# Side chains at the interface of a minibinder and a DUF2489 protein

The target, a DUF2489 domain-containing protein from Gammaproteobacteria: MATSKLPKEYAQVAAVAEQMLSGQIHYLDGALQLSRLRHAVGAYENDPDFFPFIGINHEIDNLPIPGGFEYADQTLRNQYESEINASVEWAKAHSLHQCQALAERFG

The starting design, a minibinder of 92 residues: MEEYYRRKARAMEEYKEYAEENPDEVEYLSDEEIEREIREELRENDIDSTDRQIRFSVRVFQIAFGRIGASFDALEIFVDNLIETVRELRAQ

Folding the sequences together gives this model.
Amino acid sequence: MATSKLPKEYAQVAAVAEQMLSGQIHYLDGALQLSRLRHAVGAYENDPDFFPFIGINHEIDNLPIPGGFEYADQTLRNQYESEINASVEWAKAHSLHQCQALAERFG
Amino acid sequence: MEEYYRRKARAMEEYKEYAEENPDEVEYLSDEEIEREIREELRENDIDSTDRQIRFSVRVFQIAFGRIGASFDALEIFVDNLIETVRELRAQ
């Protein structure tokens, strides 16, 4: 049945968004996950709630923080701490309300 | 608060639909033009920012509007929303 798959993918989007809002995962790692998940819920090209996460994904490719950076080597995190913190602030500035909306829509 | 920001996002989506229907009435802004406006508005509003933060905003704007073009009016609304959210985050 087509609807039997919606709860899993929708729940994954909601869980990632909620974890970002609560601080359970690093905001940038969560943003990368949301960007990748847009295909799974059919929002790929025209859902404005996903747009800032696509932009975050493009911009942080210039940082040495691949997915999973939350648990990366302490020396690497310390070396780039200021730039990562500034990127987290700006990521939230462009996406925090969309993150809240995704948690509500898919939760 | 969340409903307010959702309505702002919907207004920007309505602009995209207008621009798609009226391509002769929109201009494509270069990254340099977008960056200059963002820096000017942030400075006028006393928002400190880094070069990476500025490029970040340019990229987000281009993803939202880059296929259909946008006026400086649309960019101004985008930046006003950014400033409002930055102020909220920094007040915490």
């Amino acid at each position: 049945m087509a609807t039997s798959k919606l709860p899993k993918e929708y729940a994954q989007v909601a869980a990632v968004a909620e974890q970002m809002l609560s601080g359970q995962i690093h905001y940038l790692d969560g943003a990368l996950q949301l960007s990748r998940l847009r295909h799974a819920v059919g929002a790929y090209e025209n859902d404005p709630d996903f747009f800032p996460f696509i932009g975050i994904n493009h911009e942080i490719d210039n940082l040495p923080i691949p997915g999973g950076f939350e648990y990366a080597d302490q020396t690497l995190r310390n070396q780039y701490e200021s730039e990562i913190n500034a990127s987290v602030e700006w990521a939230k500035a462009h996406s925090l309300h969309q993150c809240q909306a995704l948690a509500e829509r898919f939760g | 608060m969340e409903e307010y920001y959702r309505r702002k996002a919907r207004a920007m989506e309505e602009y995209k639909e207008y621009a798609e229907e009226n391509p002769d009435e929109v201009e494509y802004l270069s990254d340099e033009e977008i960056e200059r406006e963002i820096r000017e508005e942030l400075r006028e509003n006393d928002i400190d920012s880094t070069d990476r933060q500025i490029r970040f905003s340019v990229r987000v704007f281009q993803i939202a509007f880059g296929r259909i073009g946008a006026s400086f009016d649309a960019l101004e609304i985008f930046v006003d929303n950014l400033i409002e959210t930055v102020r909220e985050l920094r007040a915490q």

The site lies mainly on two helical stretches of the target. One runs from Phe51 to Ile60 and faces binder helix 3. The other carries Glu89, Trp90, Ala93 and His94, and meets binder helices 3 and 4. Binder helix 2 and the loop after it also reach target Trp90, while helix 1 passes target His97.

Nothing here has been assayed: both the structures and the effects on binding are a model's predictions. Each round makes one substitution in the current lead, the best design so far, and is judged against it.

## Around target Trp90, His94 and His97

Round 1 makes p.Phe78Ser in binder helix 4. The variant's predicted grip on the target is looser than before. Phe78 rests against target His94, whereas serine finds no lasting partner. Binder Phe61 now meets His94, but contacts with target Phe51 and Glu89 are lost elsewhere. A small hydroxyl side chain is presumably a poor replacement for a ring that covers the histidine. The starting design stays.

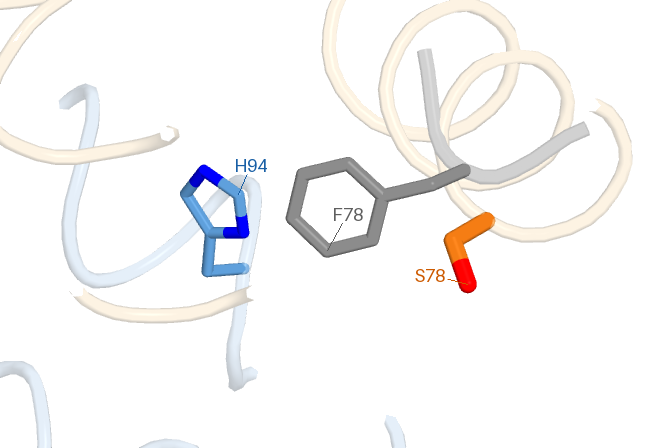
The p.Phe78Ser substitution beside target His94, with the old side chain in gray, the new one in orange and the target in blue. These views use one predicted model apiece and draw its polar contacts as dashes; only those that persist from model to model count as bonds in the text.

Round 2 tries p.Leu42Asn in helix 2, which is expected to leave the binder holding the target far less tightly. Leu42 lies against target Trp90. With asparagine there, the complex cannot be placed reliably, so we have no new contacts to read. The two side chains are similar in size, which suggests that the trouble is a polar amide where the indole had a hydrocarbon neighbor. Leucine is kept.

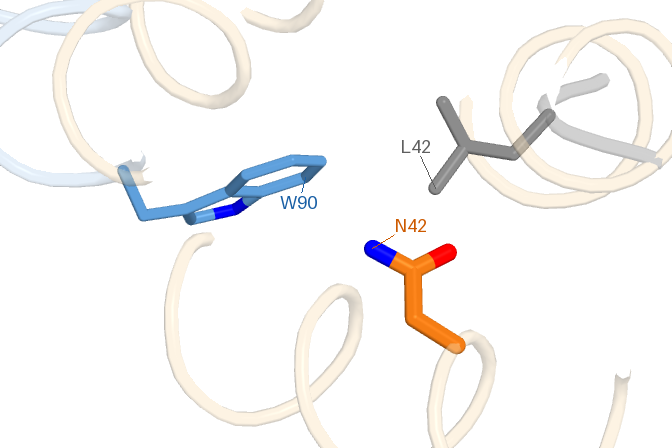
The p.Leu42Asn variant laid onto the earlier design's pose, with target Trp90.

In round 3, p.Tyr5Ser in helix 1 is roughly neutral with respect to predicted affinity. Tyrosine leans on target His97, and serine has no steady contact, while binder Arg59 gains a salt bridge to target Glu59. Either the tyrosine contact is worth little or the new ion pair offsets its loss. The current lead is unchanged.

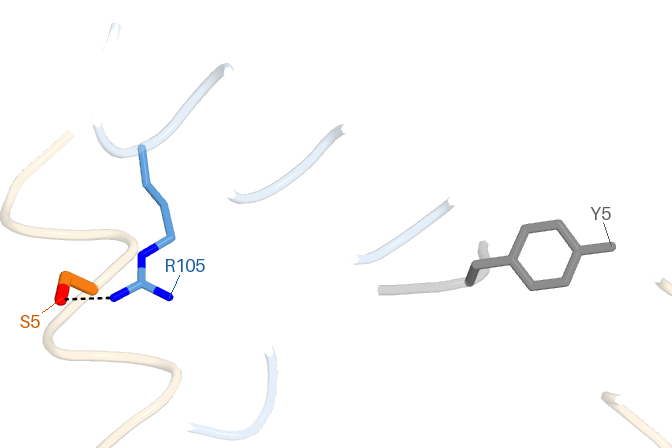
The p.Tyr5Ser substitution with target Arg105, the old binder laid onto the new pose.

## Helix 3 beside target Phe51 and Pro52

Round 4 brings p.Val60Thr to helix 3, and the modelled grip is looser than before. Val60 spans target Pro52 and His94, linking the two stretches of the site. Threonine keeps only His94, and a salt bridge from binder Arg59 to target Glu59 does not rescue it. Exchanging a methyl for a hydroxyl hardly alters the shape, so the proline ring seems to prefer a nonpolar partner. Valine stays.

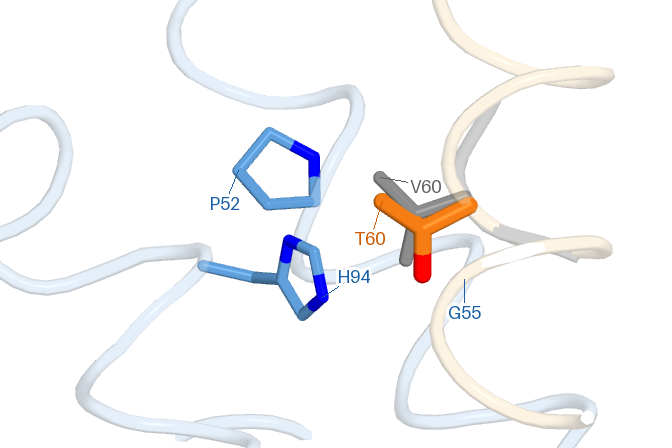
The p.Val60Thr substitution among target Pro52, Gly55 and His94.

Round 5 moves one turn along to p.Ile63Val, which is predicted to leave the design binding more tightly. Both residues sit against target Phe51 and Ile54, but with valine the neighboring binder Ala64 also reaches Phe51. My reading is that trimming one carbon lets the helix settle closer while preserving the hydrophobic patch. This variant becomes the current lead.

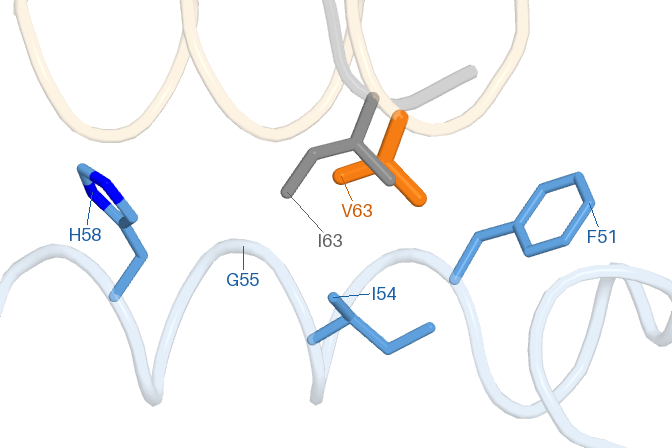
The p.Ile63Val substitution with target Phe51, Ile54, Gly55 and His58.

## Helix 4 across target Trp90 and His94

In round 6, p.Val86Thr in helix 4 sharply reduces computed affinity. Val86 fits against target Trp90, while threonine only grazes Trp90 and Ala93. Binder Ser49 also loses Trp90, and binder Gln53 loses its hydrogen bond to the backbone of target Ala86. The hydroxyl appears to upset a close nonpolar fit on which nearby contacts depend. The substitution is dropped.

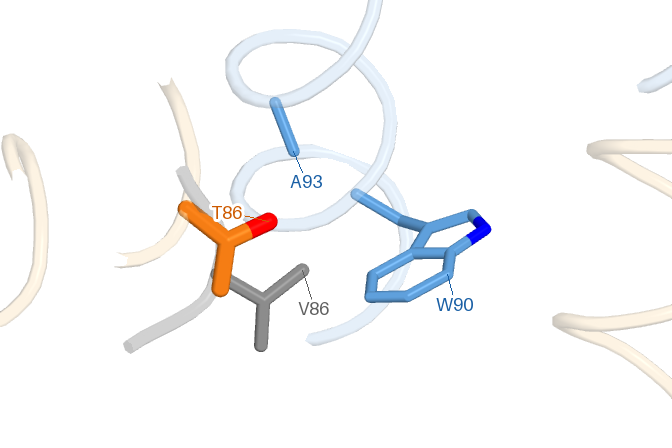
The p.Val86Thr substitution next to target Trp90 and Ala93.

Round 7 revisits binder position 78 with p.Phe78Asn. The predicted grip is far looser than before. Where phenylalanine lies against target His94, the asparagine variant gives no trustworthy arrangement of the two chains. Both smaller, polar replacements do worse, which points to a need for a broad hydrophobic surface, perhaps to support the binder's own fold as well. Phe78 remains.

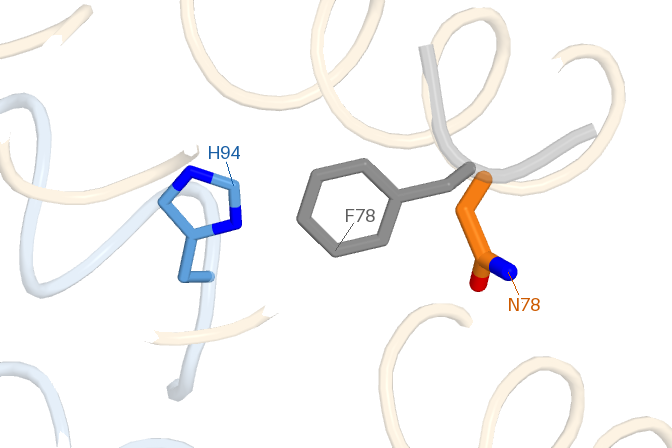
The p.Phe78Asn variant laid onto the earlier design's pose, with target His94.

## The flanks of the site

Round 8 puts p.Lys8Arg into helix 1, and the binder is expected to hold on about as tightly. Lysine brushes target Pro48, Asp49 and Gln98, and arginine brushes only Gln98. The charge is conserved and neither residue engages closely, so there is probably little to gain or lose. The current lead keeps lysine.

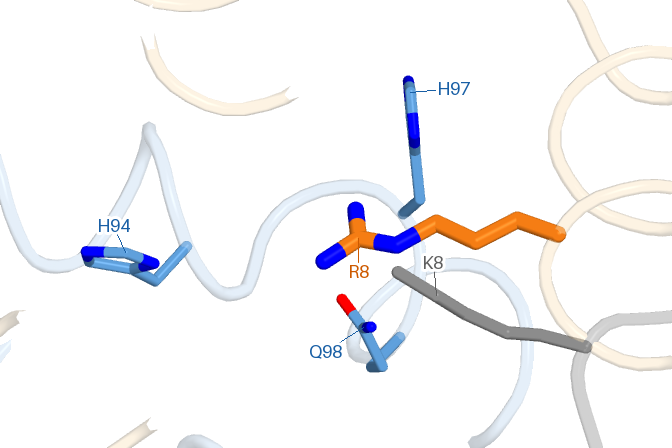
The p.Lys8Arg substitution with target His94, His97 and Gln98, the old binder laid onto the new pose.

In round 9, p.Val63Arg in helix 3 greatly reduces predicted affinity. Arginine retains target Ile54 and forms a hydrogen bond to target His58, but gives up Phe51, and the binder shifts on the target. Binder Arg55 loses its salt bridge to target Glu59 as binder Arg52 acquires one. A long, charged side chain seems not to fit a patch where valine does better even than isoleucine, and the new polar contacts fail to compensate. Val63 is retained.

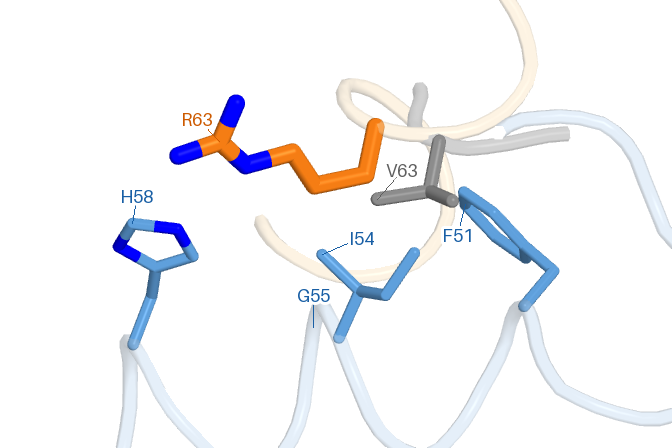
The p.Val63Arg substitution among target Phe51, Ile54, Gly55 and His58.

## Around target Glu89 and Trp90

Round 10 makes p.Arg90Met near the end of helix 4. The computed grip is much looser than before. Binder Arg90 lies along target Glu89 and forms a salt bridge with it, while methionine makes no persistent contact. Binder Gln53 also loses its hydrogen bond to Glu89, and binder Ser49 leaves target Trp90. Methionine offers length without charge, so the ion pair may help organize this corner. Arginine stays.

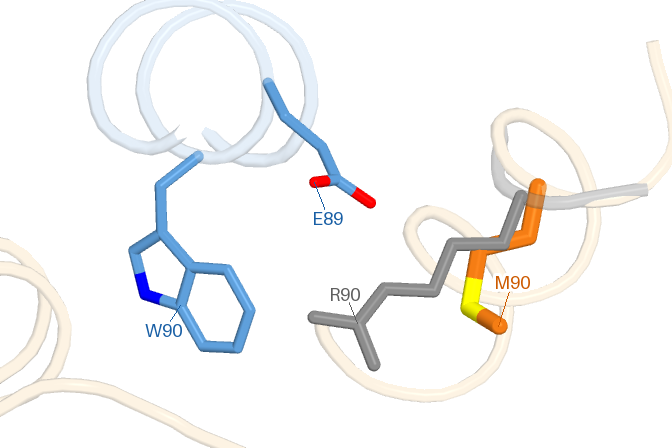
The p.Arg90Met substitution beside target Glu89 and Trp90.

Round 11 tries p.Ser49Ile in the loop before helix 3, which is predicted to leave the design binding less tightly. Either residue contacts target Trp90. With isoleucine, however, binder Arg52 and Gln53 lose their hydrogen bonds to the backbone of target Glu59 and Ala86, respectively, despite gains further along the helix. The branched side chain may crowd the start of helix 3, so extra hydrophobic bulk beside a tryptophan need not help. Serine is kept.

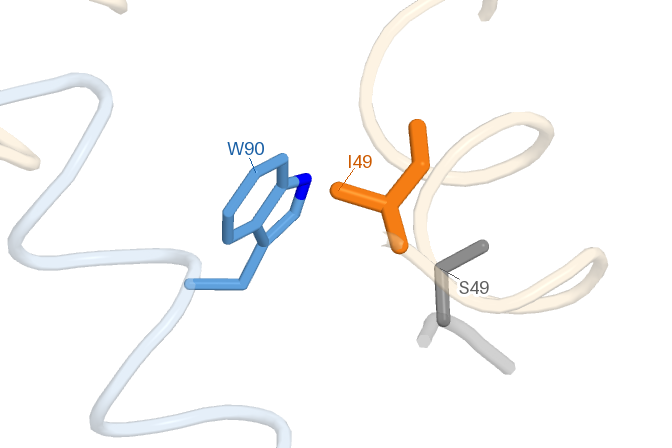
The p.Ser49Ile substitution beside target Trp90.

In round 12, p.Gln53Leu in helix 3 strongly reduces modelled affinity. Leucine still lies against target Ala86 and Trp90, and its main chain keeps the hydrogen bond to Trp90. What it cannot reproduce is the amide's bonding to target Glu89 and the Ala86 backbone. The salt bridge from binder Arg55 to target Glu59 goes too. Filling the space is apparently not enough without those directional bonds, and Gln53 remains.

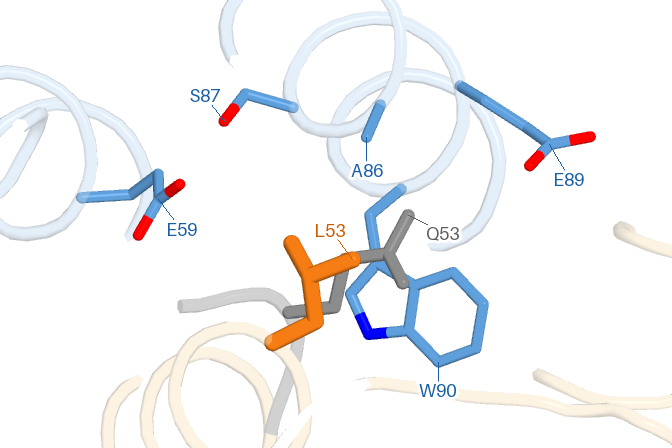
The p.Gln53Leu substitution with target Glu59, Ala86, Ser87, Glu89 and Trp90.

Round 13 returns to helix 4 with p.Val86Trp, whose predicted grip is looser than the current lead's. Valine touches target Trp90, and tryptophan spreads over Glu89 and Ala93 as well. Yet binder Ser49 loses Trp90 and binder Gln53 loses its hold on target Ala86, much as with threonine, though the penalty is smaller. The position seems to need a residue that is compact as well as nonpolar. Valine is retained.

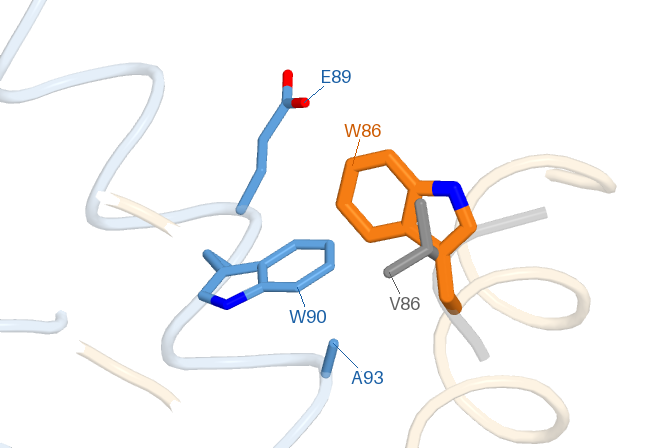
The p.Val86Trp substitution against target Glu89, Trp90 and Ala93.

## Helix 3 between the target helices

Round 14 makes p.Phe56Met in the middle of helix 3, which is expected to leave the binder holding the target more tightly. Phenylalanine sits among target Ile56, Glu59, Ile60, Ser87, Trp90 and Ala91, and methionine keeps all but Ile60. Binder Tyr5, Ile47 and Val60 gain contacts with target His97, Trp90 and Gly55, respectively, while binder Ala64 leaves target Phe51. A flexible thioether may fill this groove more comfortably than a rigid ring, letting its surroundings close in. This becomes the current lead, with Val63 carried along.

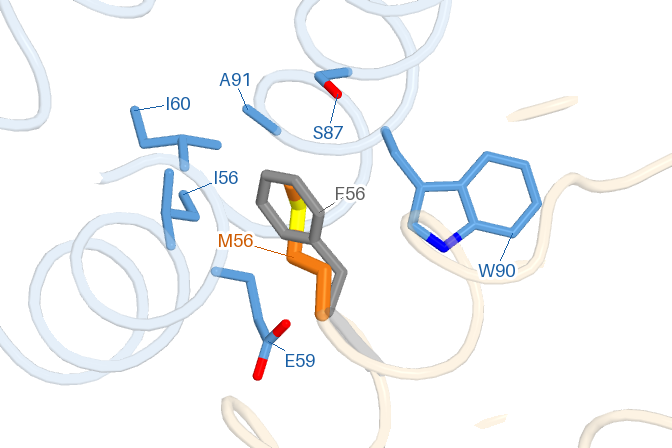
The p.Phe56Met substitution among target Ile56, Glu59, Ile60, Ser87, Trp90 and Ala91.

In round 15, p.Val60Pro, one turn away, severely reduces predicted affinity. Valine now touches target Pro52, Gly55 and His94, whereas proline reaches only His94. The Pro52 contact disappears as it does with threonine. Proline also lacks the backbone NH that a helix uses for hydrogen bonding, which could explain the larger loss. Val60 stays.

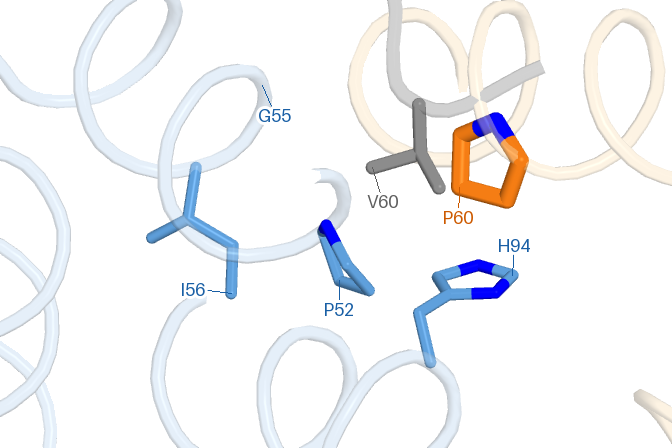
The p.Val60Pro substitution with target Pro52, Gly55, Ile56 and His94.

## Along binder helix 1

Round 16 places p.Glu2Leu at the start of helix 1. The modelled grip is not appreciably tighter or looser than before. Glu2 sits near the like charge of target Glu104, which leucine merely skims. Removing a repulsion might seem useful, but at this edge it is probably weak and screened by water. The substitution is not carried forward.

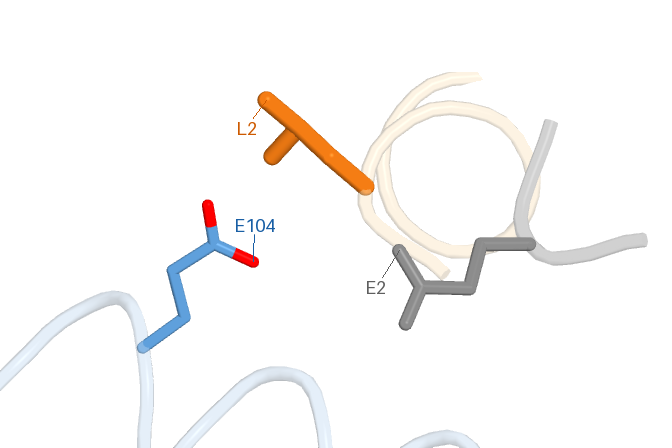
The p.Glu2Leu substitution with target Glu104, the old binder laid onto the new pose.

Round 17 changes the next residue with p.Glu3Asp, which is predicted to leave binding about as tight. Neither acid has a stable contact with the target, so shortening the side chain presumably goes unnoticed at the interface. The current lead stands.

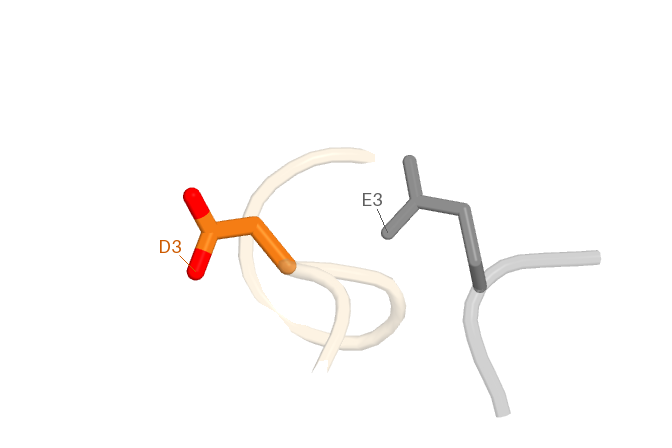
The p.Glu3Asp substitution, the old binder laid onto the new pose, with no target residue near enough to draw.

In round 18, p.Lys16Leu, further along helix 1, is essentially neutral for computed affinity. Lysine makes glancing contact with target Phe51, and leucine makes none that lasts. The added hydrophobic surface apparently finds nothing to cover, and lysine is kept.

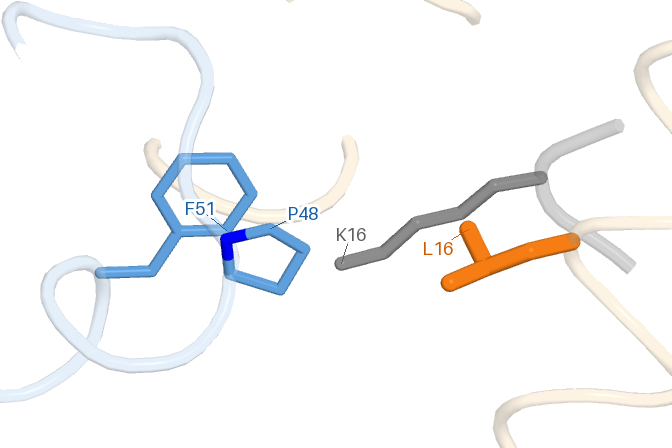
The p.Lys16Leu substitution with target Pro48 and Phe51.

## The interface as a whole

The best design of the run carries p.Phe56Met and p.Ile63Val: MEEYYRRKARAMEEYKEYAEENPDEVEYLSDEEIEREIREELRENDIDSTDRQIRMSVRVFQVAFGRIGASFDALEIFVDNLIETVRELRAQ

It is predicted to bind better than the starting design, and its interface is modelled with confidence.

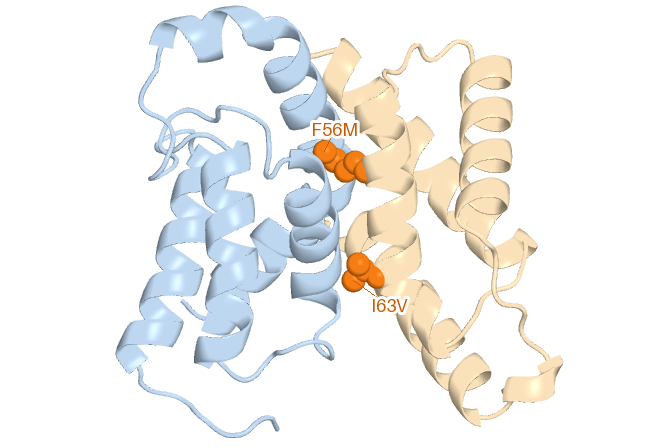
The final complex, with the target in pale blue, the binder in pale orange, and binder Met56 and Val63 as orange spheres.

The predictions favor a binder that covers target Trp90 and His94 with well-fitted nonpolar side chains: leucine at binder position 42, phenylalanine at 78, and valine at 60 and 86, with Val60 also reaching target Pro52. They prefer flexible methionine to phenylalanine at 56, between the target helices, and compact valine at 63, against target Phe51 and Ile54.

Beside that core they favor specific polar residues on the binder: Gln53 for hydrogen bonding to the backbone of target Ala86, Arg90 for pairing with target Glu89, and a small serine at 49. The helix 1 substitutions tried make little difference. What the predictions discourage is polar replacement within the hydrophobic core, added bulk at binder positions 49, 63 or 86, proline at 60, and loss of the amide at 53 or the positive charge at 90.